Client: The target is a DUF234 domain-containing protein from Gammaproteobacteria: MKSGILHALEKSLDRIYNNYPVENEIDFQSVLFGELYKQFPDAIIRFEHRLKSDYQSYARRGSITKNRKSRVDLHLSYASQTIVVELKYFKGSSLEERTDMLADIAKVERIVEAKEANEGFCIHLVKEGIISRLPSEIETKKYEMKVGRWDYNFEIKGIYEVNSTKALCGRSFIVHHIK

The starting minibinder is: MDYKIVAEFKNGKLIARFIVGKNKKGKIEYFLQQITSKGKITPLQKFSKEKFDKFKKVLKFFF

Consultant: All structures and outcomes here are computed, with no experimental backing.

Client: Does F47→L make this a better binder?

Consultant: No, it is predicted to be about the same. Phenylalanine and leucine in this binder loop both rest against the target's own F47, so the aromatic ring seems dispensable. The starting design remains the template, the best so far, on which each change is made.

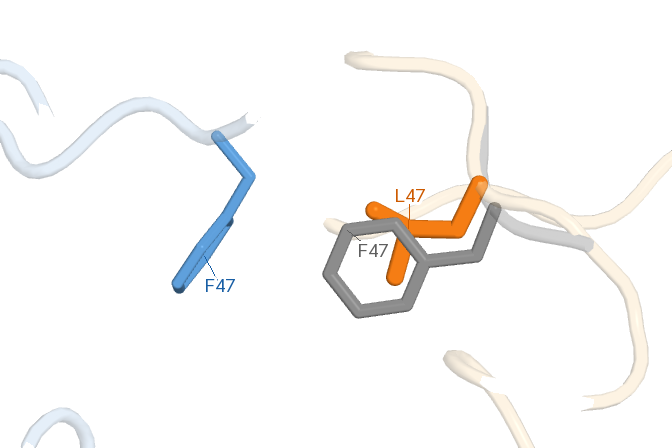
F47→L beside target F47, with the old side chain gray, the new one orange and the target blue. Only one of the repeated predictions is pictured each time, with dashes for its possible hydrogen bonds; the text follows the consensus of the predictions, so the two can differ.

Client: Does Q34→R do anything to binding?

Consultant: Yes, it is predicted to weaken it. On the binder's third strand, Q34 lies against target Y37 and hydrogen-bonds to the backbone of target A43 and I45. Arginine keeps the first two contacts but loses the bond to I45.

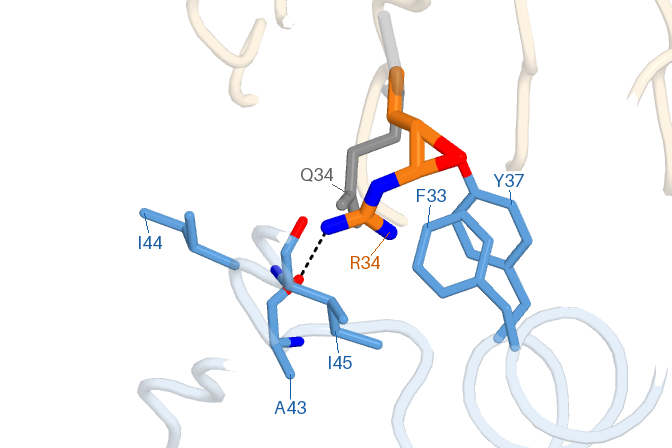
Q34→R with target Y37, A43 and I45.

Client: How does Q34→F fare against the template?

Consultant: Worse, in the predictions. The ring meets target F33 and Y37 but cannot make glutamine's hydrogen bonds, and binder Q45 also loses its bond to target I45. The added hydrophobic contact apparently doesn't compensate.

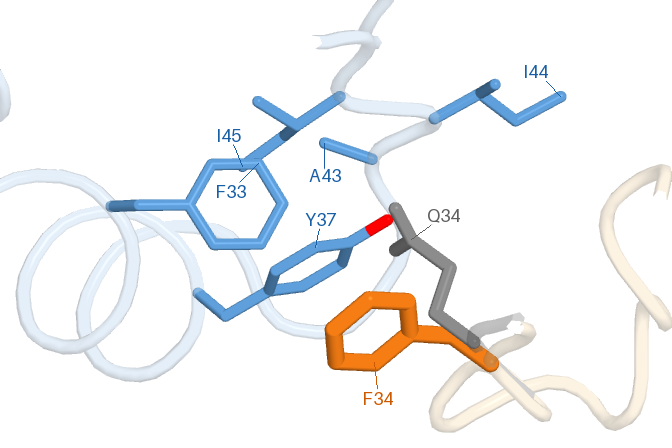
Q34→F with target F33, Y37, A43 and I45.

Client: How would Q34→E change the interaction?

Consultant: It likely wouldn't, by the predictions. Glutamate, shaped much like glutamine, gives up target Y37 and A43 but still bonds to the I45 backbone, which may be the contact that matters. The template keeps Q34.

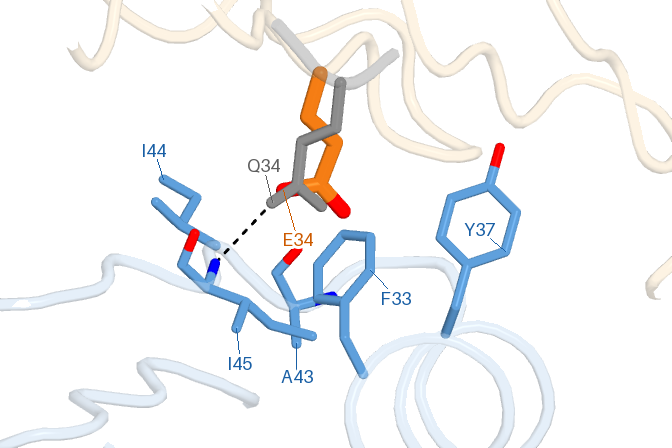
Q34→E with target Y37, A43 and I45.

Client: Does binding rise after F62→E?

Consultant: No, predicted binding falls. Near the end of the binder's helix, F62 covers target R15, V31, G34 and E35. Glutamate forms salt bridges with target R15 and K38, but loses most of that packing and puts negative charge near E35, probably a poor trade.

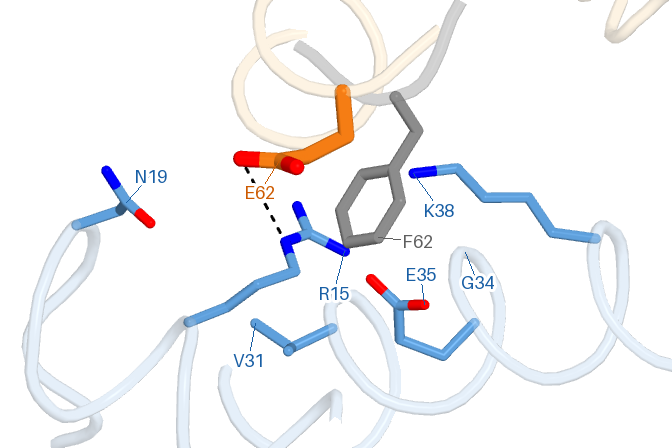
F62→E with target R15, V31, G34, E35 and K38.

Client: How does L44→I + K54→H + F55→L change affinity?

Consultant: It lowers predicted affinity sharply. In the binder's helix, histidine replaces K54's salt bridge to target D27 with a hydrogen bond, while leucine keeps F55's contacts with target S30, F33 and F47 but misses Q29. In the loop, L44 only grazes target R46, and isoleucine makes no lasting contact. No single change can be blamed.

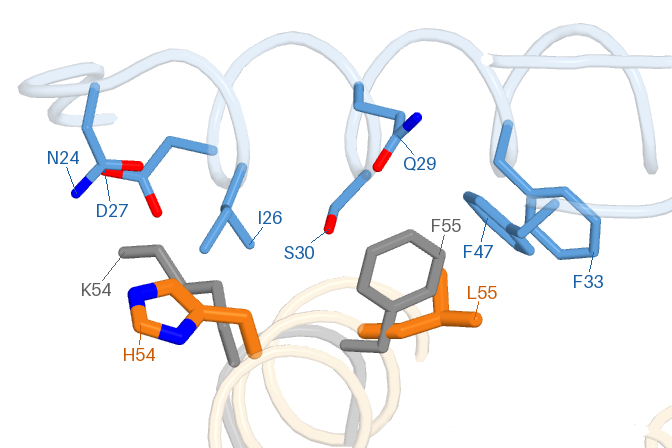
K54→H and F55→L with target D27, Q29, S30, F33 and F47.

Client: Does Q34→K make a better binder?

Consultant: No, a worse one, as modelled. Lysine bonds to the backbone of target F40 and A43, leaving I45. Every substitute here that drops the I45 bond fares worse, while glutamate keeps it and holds level, suggesting that this bond anchors the strand.

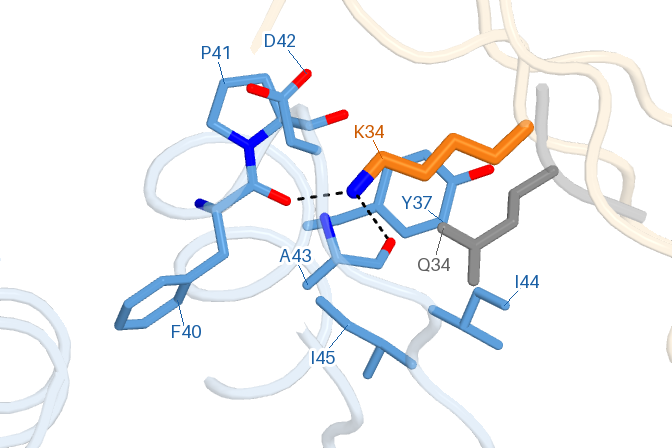
Q34→K with target Y37, F40, A43 and I45.

Client: Does T42→A + Q45→N + F62→M do anything to binding?

Consultant: Yes, it strengthens predicted binding, and this becomes the template. In the binder's loop, A42 touches target I44 as threonine did. The shorter N45 keeps contact with target R46 and the backbone bond to F47, losing the one to I45, while binder L44 gains a backbone hydrogen bond to R46. M62 covers much of phenylalanine's patch and adds a backbone bond to target K38. This trial alone can't apportion the credit.

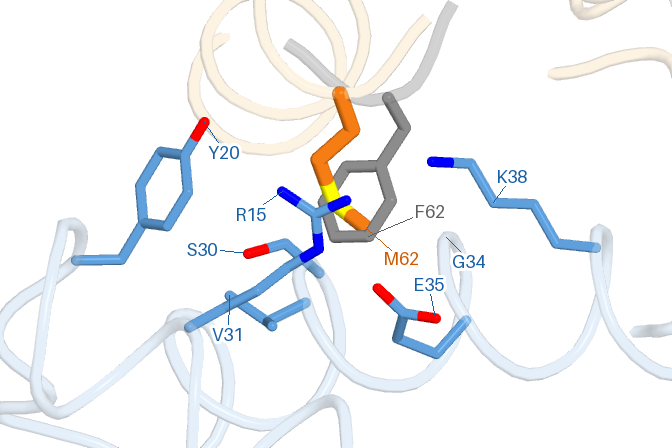
F62→M with target R15, V31, G34, E35 and K38.

Client: How does N45→A compare with the new template?

Consultant: It is predicted to fare worse. Alanine touches target F47 but loses asparagine's hydrogen bond there and its contact with R46. Binder P43 and L44 also lose their backbone bonds to R46, so asparagine may hold the loop against this target strand.

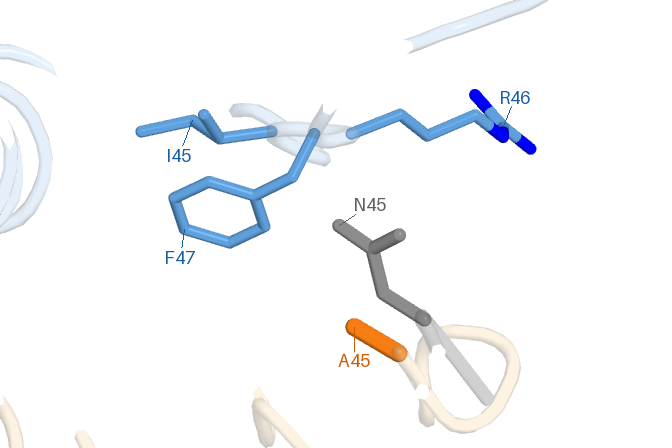
N45→A with target I45, R46 and F47.

Client: How would K51→T change the interaction?

Consultant: It would strengthen it, by the predictions, and is carried forward. From the binder's helix, K51 touches target I26, hydrogen-bonds to Q29 and forms a salt bridge with E48. Threonine trades all that for packing against target F47. A compact side chain may fit better, though the contacts don't fully explain the gain.

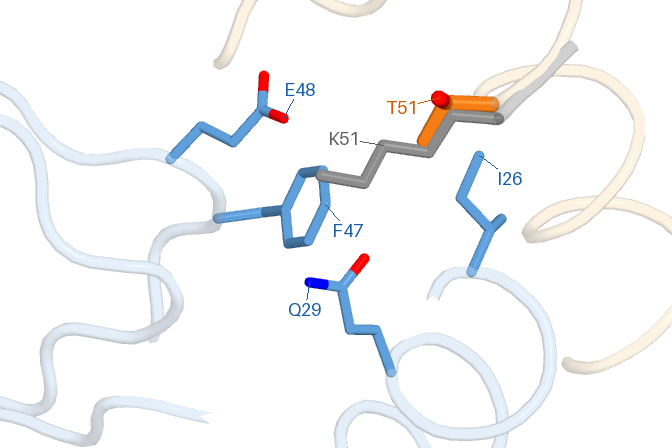
K51→T with target I26, Q29, F47 and E48.

Client: Does binding rise after N45→Q?

Consultant: No, predicted binding falls steeply. Restoring glutamine recovers the bond to target I45 and keeps the one to F47, yet binder P43 and L44 lose their backbone bonds to R46, as with alanine. In this template, asparagine's length and amide together seem to position the loop.

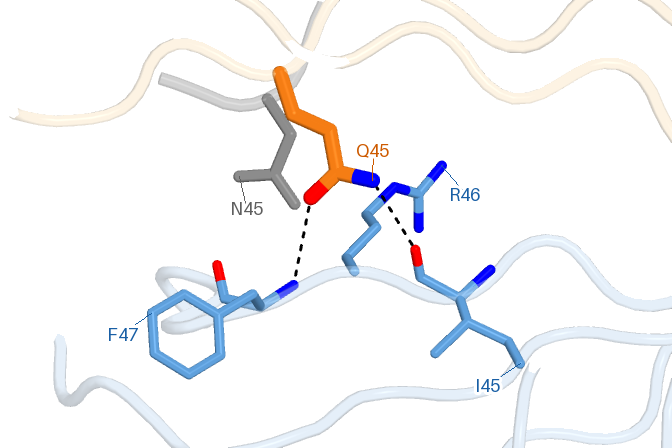
N45→Q with target I45, R46 and F47.

Client: How does P43→E change affinity?

Consultant: It lowers predicted affinity greatly. Binder P43 hydrogen-bonds through its backbone to target R46. Glutamate might be expected to attract that arginine, but it makes no stable target contact, and binder L44's bond to R46 goes too.

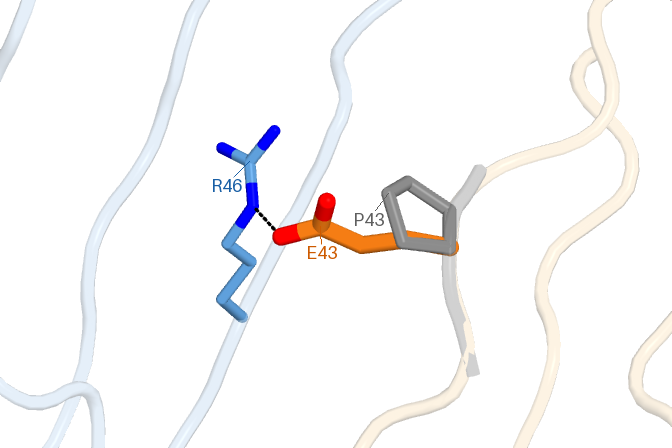
P43→E with target R46.

Client: Does P43→K make a better binder?

Consultant: No, it's predicted to be no different, so P43 stays. Lysine preserves the backbone bond to target R46 despite their like charges. That bond seems to matter more than proline itself, though the contacts don't show why only glutamate disrupts it.

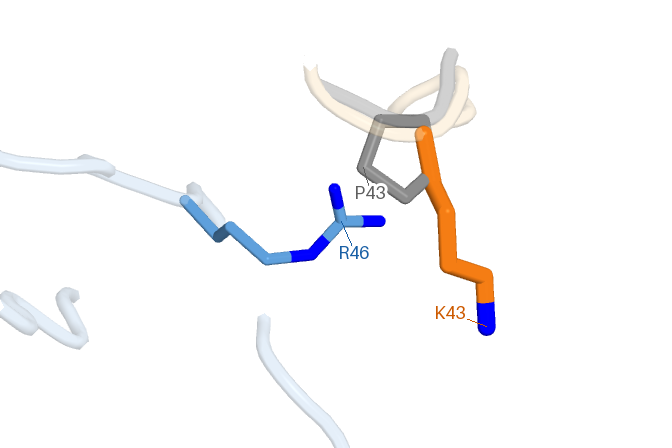
P43→K with target R46.

Client: Does L14→A do anything to binding?

Consultant: Yes, it strengthens predicted binding and joins the template. On the binder's second strand, L14 leans on target Y37. Alanine instead hydrogen-bonds to Y37 through its backbone and touches target P41, and binder F9 and N11 gain bonds to Y37 too. Removing bulk plausibly lets the tyrosine settle against these strands.

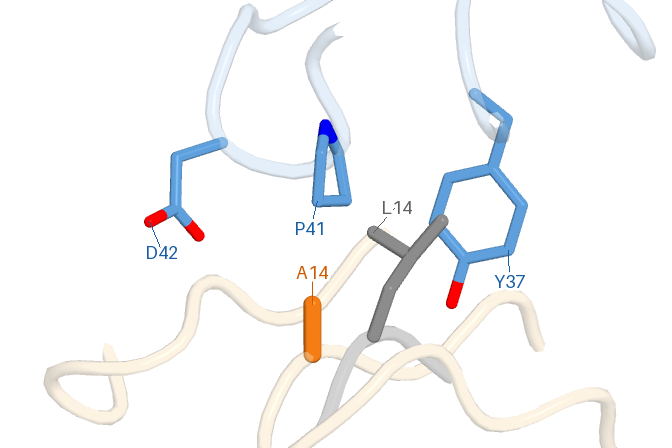
L14→A with target Y37, P41 and D42.

Client: How does F61→L fare against the template?

Consultant: About equally, as modelled, so F61 stays. In the template this binder helix residue has no persistent target contact. Leucine reaches target Y20, apparently to little effect.

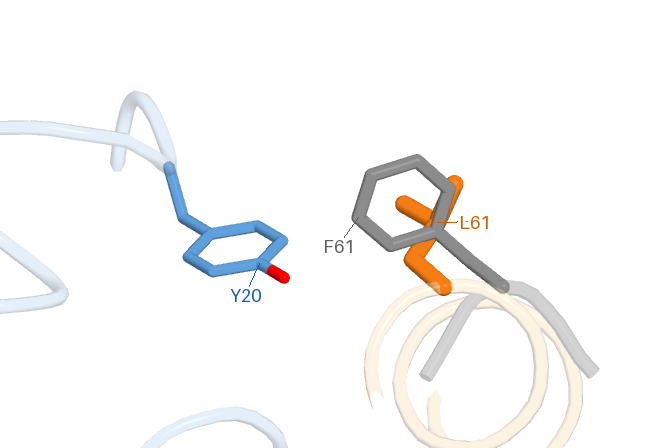
F61→L with target Y20.

Client: Which design is best overall?

Consultant: The one carrying L14→A + T42→A + Q45→N + K51→T + F62→M, predicted to be far better than the start, with a confidently modelled interface. Its sequence is: MDYKIVAEFKNGKAIARFIVGKNKKGKIEYFLQQITSKGKIAPLNKFSKETFDKFKKVLKFMF

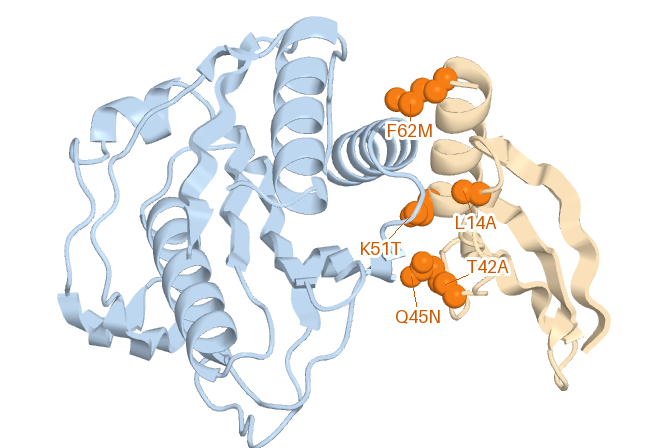
The final complex, with the target pale blue, the binder pale orange and side chains that differ from the start as orange spheres.

Client: What does this target want from a binder?

Consultant: The predictions favor hydrogen bonds along the target strand from I44 to F47. That means glutamine or glutamate at binder position 34, reaching the I45 backbone, asparagine at 45, and proline or lysine at 43, with the loop's backbone bonded to target R46. They also favor small side chains at two binder positions: alanine at 14, beside target Y37, and threonine at 51, against target F47.

The binder's helix supplies mostly hydrophobic packing, with F55 and L59 on target F33 and methionine or phenylalanine at 62 over target V31 and G34, while K54 pairs with target D27. Binder positions 47 and 61 tolerate leucine. The predictions disfavor arginine, lysine or phenylalanine at 34, glutamate at 43 or 62, alanine or glutamine at 45 in the improved loop, and the combination L44→I + K54→H + F55→L.